# Editing a nanobody against a Mahella phosphodiesterase

Target, glycerophosphoryl diester phosphodiesterase from Mahella: MVKVIAHRGDSVHAPENTIMAFEKAIELGADGIELDVHMCKDGYLVVHHDETVNSPDGKMLIRDMKLEELKQLDMGYGQKIPTLTEVFRLIGNMDFFINIEIKTNMITYDDIEQRLADEIRRFDMVERTLVSSFNHYSLRNLKCIEPAIAIGLLYQCGLVEPWWMALRLKARSLNPFYTNITPSLVRNCQYYGIELYPWTVDNPIIMNDMINAKVTGIITNDPAKLLDILRSVQPL

Starting nanobody (VHH): EVKLVESGGGLVQPGGSLRLSCAASGSLSRFLVVGWYRQTPGKQRDLVADIVLEDDKYYGDSVKGRFTISRDNTKNTVYLQMNSLKPEDTAVYYCYGMRRYAKDYWGQGTQVTVSS

A model of the two together, with the target as the first chain:
Amino acid sequence: MVKVIAHRGDSVHAPENTIMAFEKAIELGADGIELDVHMCKDGYLVVHHDETVNSPDGKMLIRDMKLEELKQLDMGYGQKIPTLTEVFRLIGNMDFFINIEIKTNMITYDDIEQRLADEIRRFDMVERTLVSSFNHYSLRNLKCIEPAIAIGLLYQCGLVEPWWMALRLKARSLNPFYTNITPSLVRNCQYYGIELYPWTVDNPIIMNDMINAKVTGIITNDPAKLLDILRSVQPL
Amino acid sequence: EVKLVESGGGLVQPGGSLRLSCAASGSLSRFLVVGWYRQTPGKQRDLVADIVLEDDKYYGDSVKGRFTISRDNTKNTVYLQMNSLKPEDTAVYYCYGMRRYAKDYWGQGTQVTVSS
């Protein structure tokens, strides 16, 4: 069965990367969520897509703000920027998957991979977590820190035989932009046991294409729509 | 269940050589990656060398040119030839294998000590 992964939570029906969006994805029966993490000035892992936020003092880097300051910002509907800790507490002991994107491709954070590994271990989340990034060096560093944490290689460009890089980096998955899903990619990933999580698939025609290609899971902003499609194509 | 068992560790003088062996209890050919990691107390585990599939080899910068990894699928064994050993090579060396779905297998480790 193709897995339903809610991109930044149920981001069609709630503000992205918020507890509300994650709660809605859980209530809908998604298989998991995807979210984005940065590290703020005082070392907390915070959930937000961009490296900047709009503050009363203008556009500011998350890296330069303390958690207390970030918590004053409204992400919509009274929602606040979550910490990763708050998301892990929301998930608790549920059989629920989390794909954590480390946002180190545009900006660097000292020791973020170590901080992330420590947090995943502290909450017993190793077996329910995939860590992804466009910065494959961050993923290599993370595997050195904690080999038991699964990693997924994000990419958008057309890569030649990307399953070799997945094997080289000991990755659980490839997470390509959906236009990179080809019969050859699917066949080789199946052969080597590499999971495929195309993103971000919101168009129902493309959702059906990904389902027919037999990808491992689909990362979507609209998990409700994908769930409806999957229920309509299942026999019984 | 497949097990990985290391041998060949020990005490050696600087400039010396050791050959580590890792015997797999099952078919080595089912591993997509085989290799060696090392760890000193209080530090993270370092990738020493590995082989992707049959012969795509990688060596860490600190060992490149001094260490050679090989695999023999008929003997179900992975080897690490370590030449020109230095005190900084002192560590517990772990055999590593990865099968489909990134399923990891680890040996129990063998101590290598380089001291005068």

The target site combines hydrophobic helix residues (Trp164, Leu167, Tyr192), basic side chains (Arg168, Lys170, Arg172) and loop backbone around Pro147 and Gly193. Numbering is sequential along each chain, not by an antibody scheme.

All structures and changes in binding here are computed rather than measured. Each step edits the template, meaning the best design so far.

## Step 1: V52I

Binder Val52, in CDR2, rests against target Trp164, Leu167 and Arg168. Quick check on V52I: gain, loss, or wash?

Result: A predicted loss. Ile52 keeps those partners and binder Tyr58 reaches target Arg168, but binder Leu53 leaves target Leu167. The extra bulk may displace its neighbour.

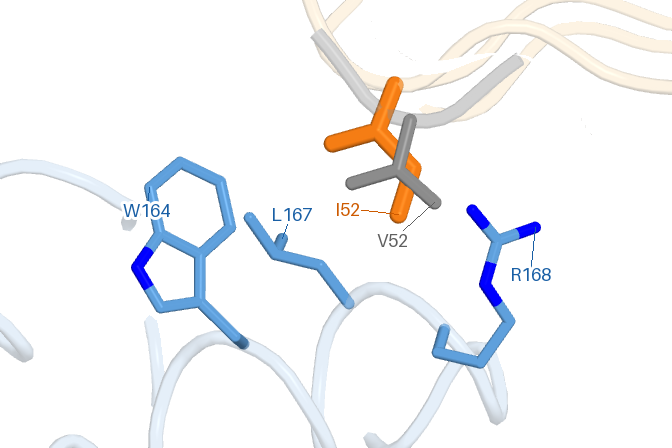
V52I with target Trp164, Leu167 and Arg168; the old side chain is gray, the new one orange and target residues blue. In every panel, a dashed line is a polar contact in that particular model; only those that persist from model to model count as bonds in the text.

## Step 2: D104N

Binder Asp104, in CDR3, grazes target Lys143 and Pro147. Which better describes the D104N variant: stronger than the template, or weaker?

Result: Stronger, by prediction, and D104N is carried forward. Asn104 hydrogen-bonds to the backbone of target Pro147. An amide can donate to a carbonyl where a carboxylate cannot, which probably explains the gain.

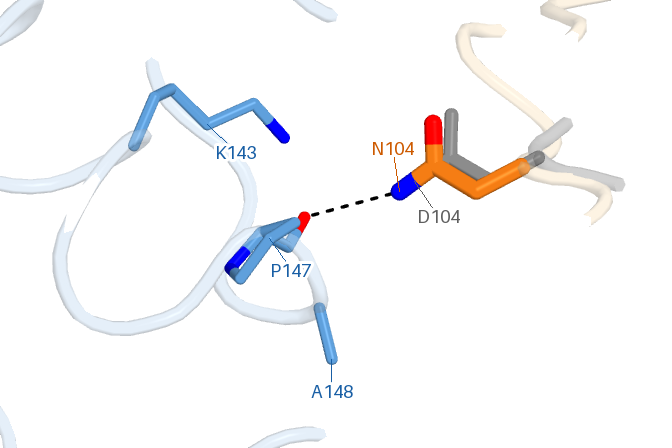
D104N with target Lys143, Pro147 and Ala148.

## Step 3: Y101N

Binder Tyr101, in CDR3, lies against target Gly193, their backbones hydrogen-bonded. Does Y101N make this a weaker binder?

Result: Not weaker, just about equivalent in prediction, so the template stays. Asn101 only brushes target Tyr192 and Gly193. The contacts do not explain why losing the bond costs so little.

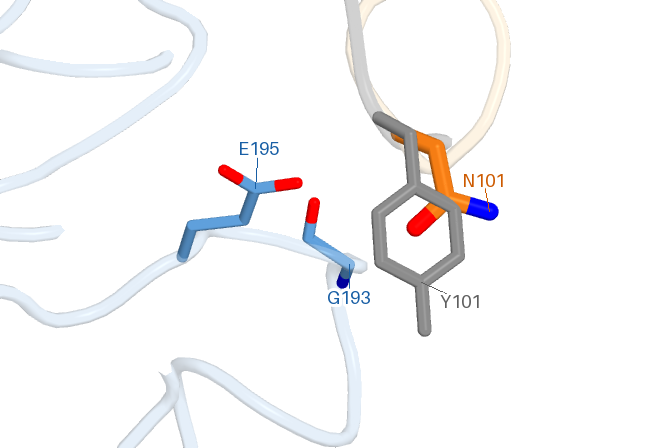
Y101N with target Gly193 and Glu195.

## Step 4: N104F

Binder Asn104 bonds to the backbone of target Pro147. Does N104F damage the interface?

Result: No, predicted binding holds, and the template keeps Asn104. Phe104 trades the bond for packing against target Lys143 and Lys170, while binder Val33 and Gln44 gain contacts. These effects may roughly cancel.

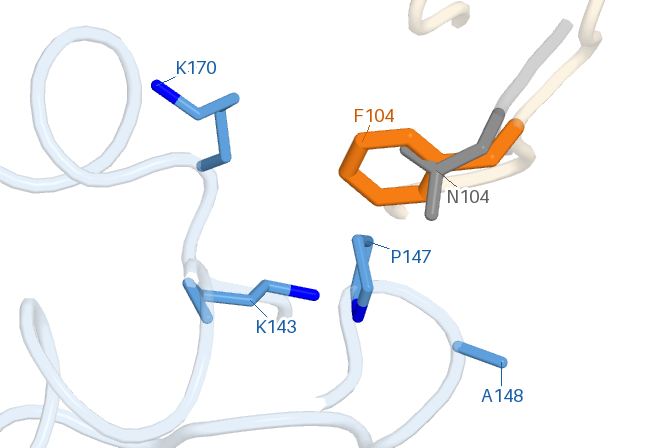
N104F with target Lys143, Pro147, Ala148 and Lys170.

## Step 5: L32N + Y58W

Binder Leu32, in CDR1, touches target Leu167 and Tyr192; binder Tyr58, in CDR2, skims target Arg168. After both edits, does the nanobody bind more or less avidly?

Result: More avidly, the prediction suggests, and both are kept. Asn32 retains target Leu167 and hydrogen-bonds to the Tyr192 backbone. Trp58 remains peripheral, and binder Tyr101 reaches target Glu195. The new bond may help, but this step isolates neither edit.

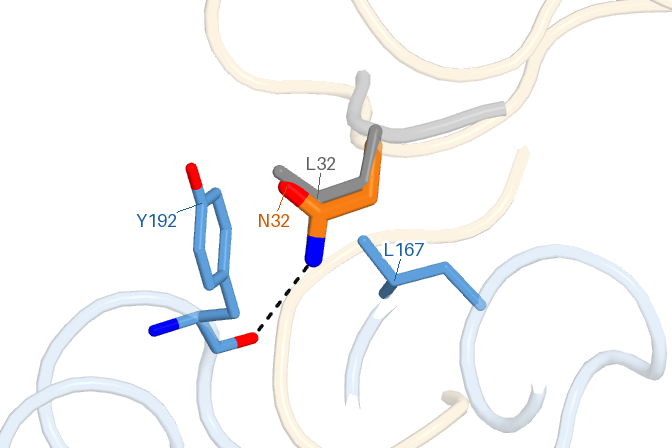
L32N with target Leu167 and Tyr192.

## Step 6: D55S

Binder Asp55, in CDR2, has no lasting target contact. Is it correct that D55S outperforms the template?

Result: No, predicted performance is on par, and Asp55 stays. Ser55 also finds no partner, probably explaining the indifference.

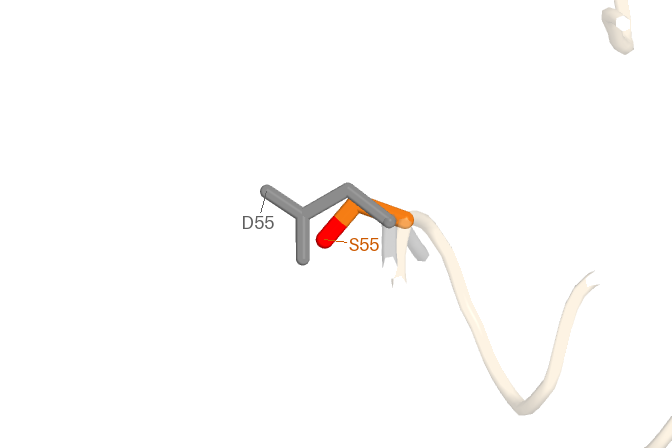
D55S, with no target residue near enough to draw.

## Step 7: L53T + R100N

Binder Leu53, in CDR2, nestles against target Trp164, Leu167 and Tyr192. Binder Arg100, in CDR3, hydrogen-bonds to the target backbone at Gln190 and Tyr191. Is L53T + R100N a gain, loss, or wash?

Result: A large predicted loss. The variant cannot be placed reliably on the target. Shorter side chains may sacrifice both hydrophobic packing and backbone bonds.

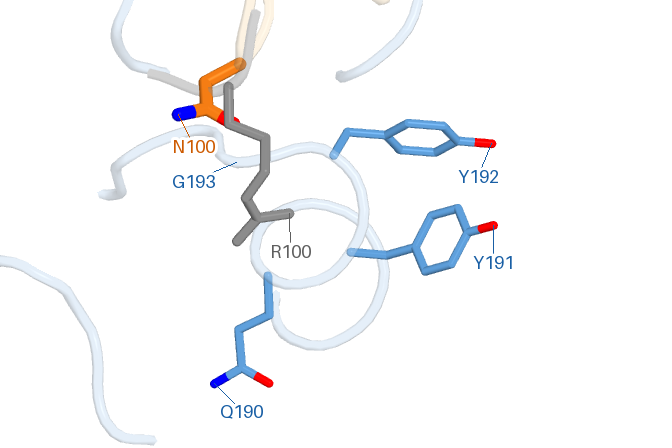
R100N laid onto the earlier design's pose, with target Gln190 through Gly193.

## Step 8: R99G

Binder Arg99, in CDR3, has no consistent target partner. Is the R99G variant a stronger binder than the template, or a weaker one?

Result: A stronger one in prediction, and R99G joins the template. Gly99 has no partner either, but binder Tyr101 now meets target Ile194. Glycine may let the loop settle, or removing positive charge may suit this basic site.

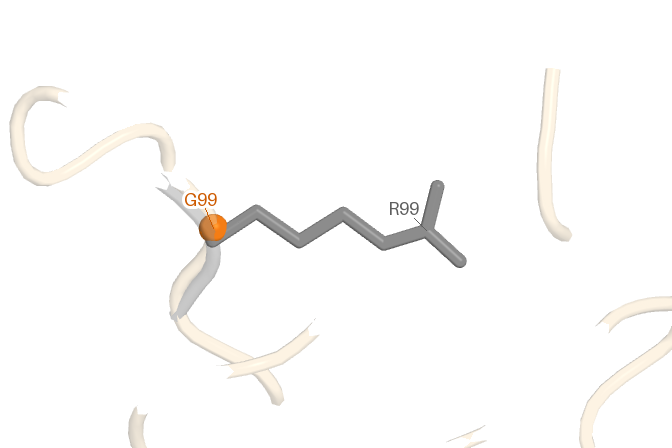
R99G, with no target residue near enough to draw.

## Step 9: N32L + V33I

Binder Asn32 touches target Leu167 and bonds to the Tyr192 backbone; its CDR1 neighbour Val33 grazes target Leu167 and Lys170. Might N32L + V33I make a weaker binder?

Result: Yes, far weaker by prediction. Leu32 swaps the bond for packing and Ile33 meets target Lys170, while binder Leu53 loses target Leu167 and binder Tyr101 loses target Ile194. The missing bond, crowding or both could be responsible.

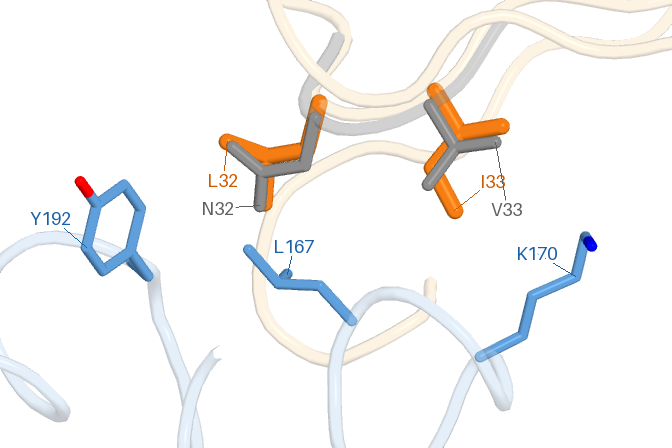
N32L + V33I with target Leu167, Lys170 and Tyr192.

## Step 10: L53Y + Y101D

Binder Leu53 occupies the hydrophobic patch around target Trp164, and binder Tyr101 runs along target Gly193, Ile194 and Glu195. Does L53Y + Y101D damage the interface?

Result: Yes, predicted binding suffers greatly, and no dependable arrangement emerges. Tyrosine may overfill the patch, and aspartate may repel target Glu195.

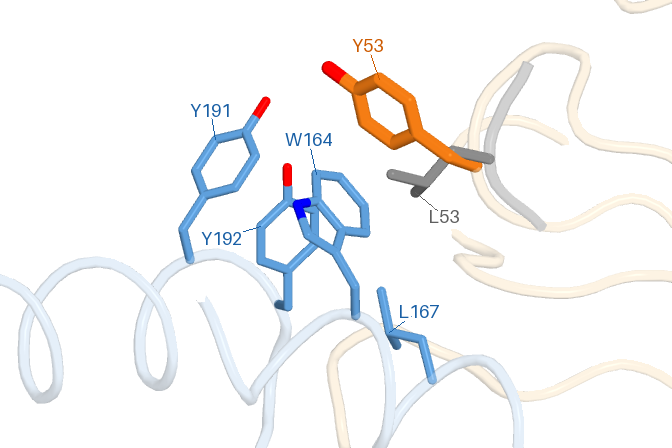
L53Y with target Trp164, Leu167, Tyr191 and Tyr192.

## Step 11: N32S + A102I

Binder Asn32 bonds to the backbone of target Tyr192; binder Ala102, in CDR3, sits against target Arg172. After N32S + A102I, is binding more or less avid?

Result: Much less avid, by prediction, and the binder's placement is uncertain. Serine may fall short of the backbone, or isoleucine may not fit.

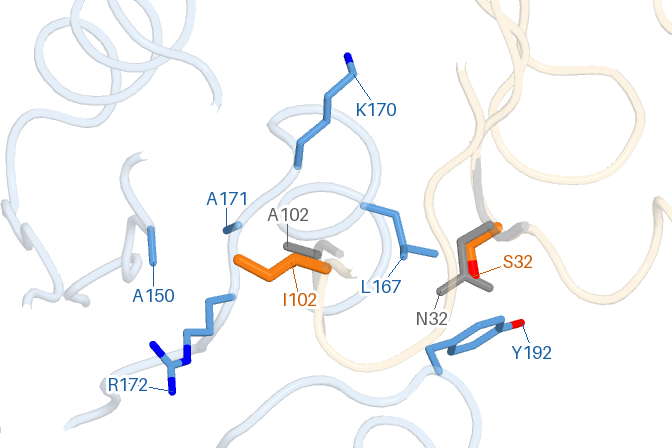
N32S + A102I with target residues including Leu167, Arg172 and Tyr192.

## Step 12: W58R

Binder Trp58 only brushes target Arg168. Is it correct that W58R outperforms the template?

Result: No, it is predicted to underperform. Arg58 bonds to the backbone of target Arg168 but brings positive charge near Lys170. Target Arg168 also loses its salt bridge with binder Asp50 and its backbone bond with binder Asp56. These costs probably outweigh the new contacts.

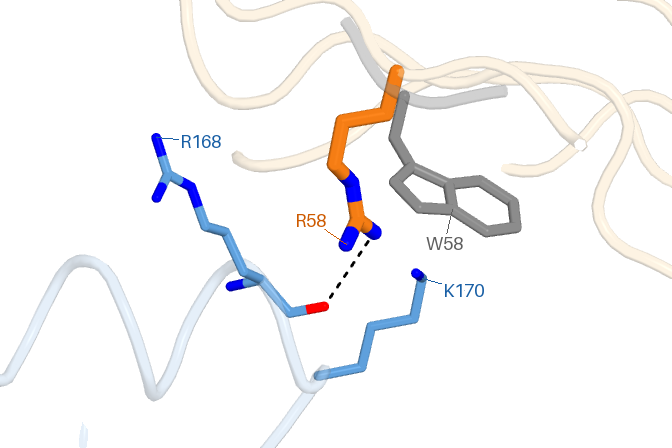
W58R with target Arg168 and Lys170.

## Step 13: D50Y

Binder Asp50, in CDR2, forms salt bridges with target Arg168 and Lys170. Quick check on D50Y: gain, loss, or wash?

Result: A large computed loss. Tyr50 bonds to the backbone of target Arg168 and packing increases elsewhere, but the bridges vanish, along with binder Asp56's backbone bond. A neutral ring apparently cannot replace the charge pairing.

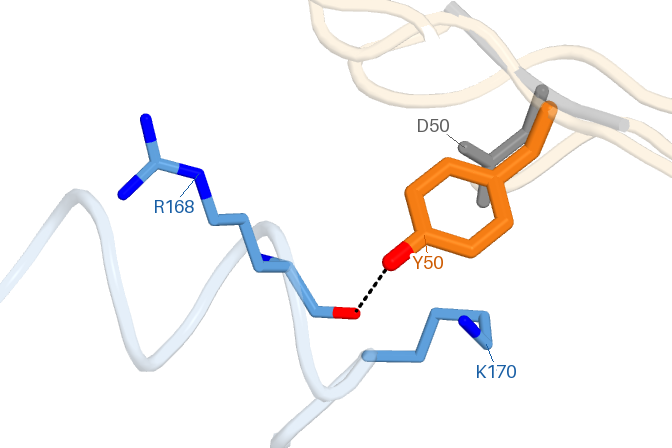
D50Y with target Arg168 and Lys170.

## Step 14: L53M + Y96D

Binder Leu53 covers the hydrophobic patch, and binder Tyr96, in CDR3, leans on target Lys170. Which describes L53M + Y96D: stronger than the template, or weaker?

Result: Far weaker in prediction. Met53 keeps leucine's partners, but Asp96 scarcely reaches target Lys170. Binder Tyr101 loses target Ile194, and binder Asn104 loses its hydrogen bond. Lost packing may loosen CDR3, though this step alone cannot separate the edits.

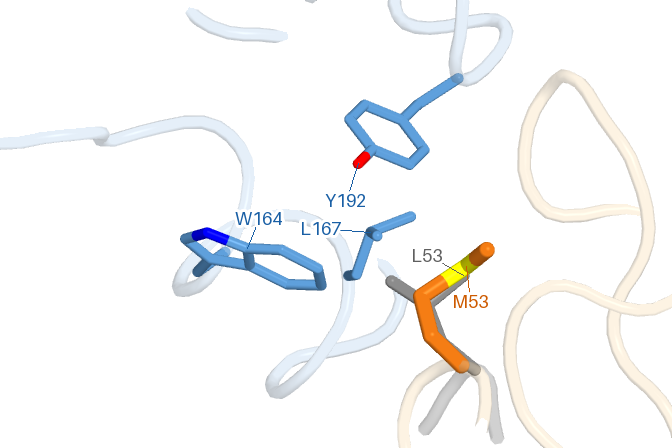
L53M with target Trp164, Leu167 and Tyr192.

## Step 15: Y96D

Binder Tyr96 lies against target Lys170. Does Y96D alone make a weaker binder?

Result: Yes, predicted binding is far weaker. Asp96 makes no lasting contact, and binder Tyr101 and Asn104 suffer the same losses as in step 14. Y96D thus suffices for a large drop, probably because aspartate, despite its complementary charge, is too short to replace the ring.

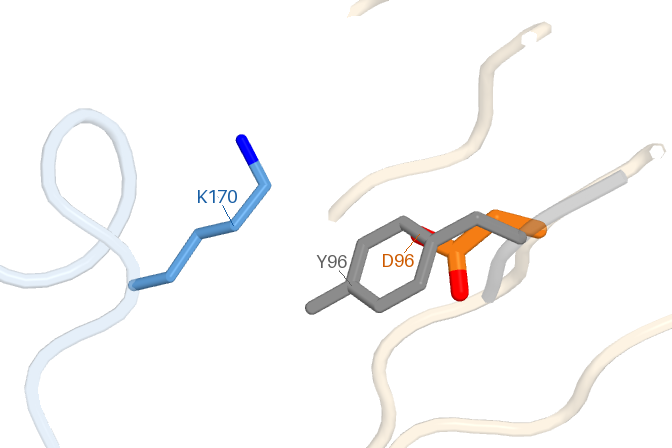
Y96D with target Lys170.

## Step 16: R100W

Binder Arg100 bonds to the target backbone at Gln190 and Tyr191 and touches Gly193. Would R100W damage the interface?

Result: Yes, binding is expected to suffer. Trp100 rests on target Tyr192 and Gly193 without those bonds, and binder Tyr101 loses target Ile194. Packing seems a poor substitute for arginine's hydrogen-bond donors.

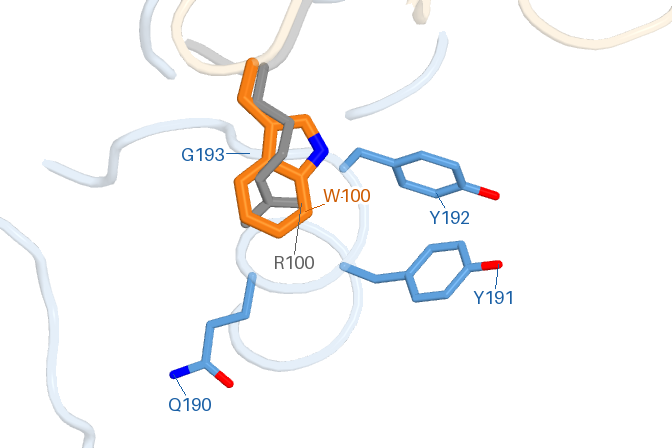
R100W with target Gln190 through Gly193.

## Step 17: R100S + Y101I

Binder Arg100 and Tyr101 together hold the target stretch from Gln190 to Glu195. After R100S + Y101I, does the nanobody bind more or less avidly?

Result: Far less avidly, the prediction suggests. Ser100 loses arginine's bonds. Ile101 keeps the backbone bond with target Gly193 but packs only against Glu195, and binder Trp106 leaves target Pro147. Either edit could contribute by loosening CDR3.

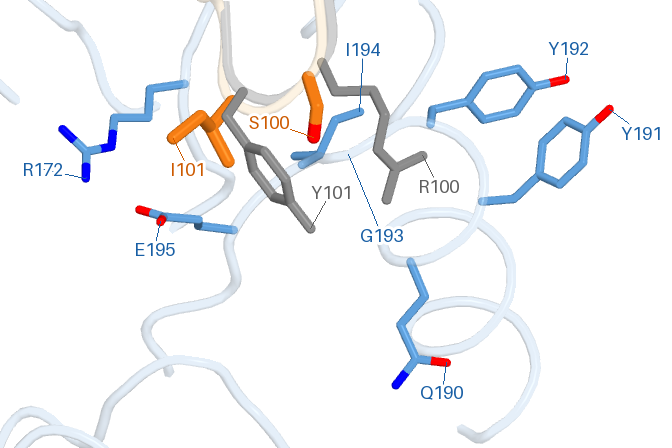
R100S + Y101I with target Arg172 and Gln190 through Glu195.

## The final design

The best design comes from step 8 and carries L32N + Y58W + R99G + D104N. It is predicted to bind far better than the start, with a confidently modelled interface.

Final sequence: EVKLVESGGGLVQPGGSLRLSCAASGSLSRFNVVGWYRQTPGKQRDLVADIVLEDDKWYGDSVKGRFTISRDNTKNTVYLQMNSLKPEDTAVYYCYGMGRYAKNYWGQGTQVTVSS

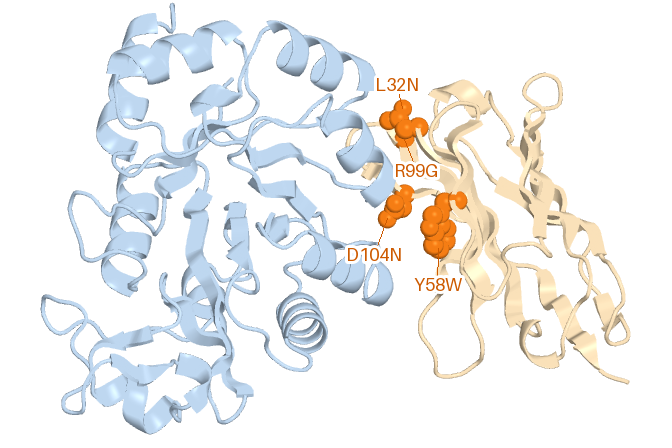
The final complex, with the target pale blue, the binder pale orange and side chains that differ from the start as orange spheres.

## What this target wants

The predictions favor hydrogen-bond donors that reach the target's backbone: binder Asn32 to target Tyr192, binder Arg100 to target Gln190 and Tyr191, and binder Asn104 to target Pro147, although phenylalanine is tolerated at 104.

Facing target Arg168 and Lys170, the favored binder offers acidic Asp50 and Asp56 alongside the Tyr96 ring. Its modestly sized Val52 and Leu53 cover the hydrophobic patch. Glycine is favored over arginine at binder position 99, despite making no steady contact.

The predictions argue against enlarging binder Val52, putting arginine at 58, replacing Asp50 or Arg100 with an aromatic residue, or shortening Tyr96 to aspartate. Losses involving binder positions 32, 33, 53, 101 and 102 come only from paired edits, so their individual requirements remain less certain.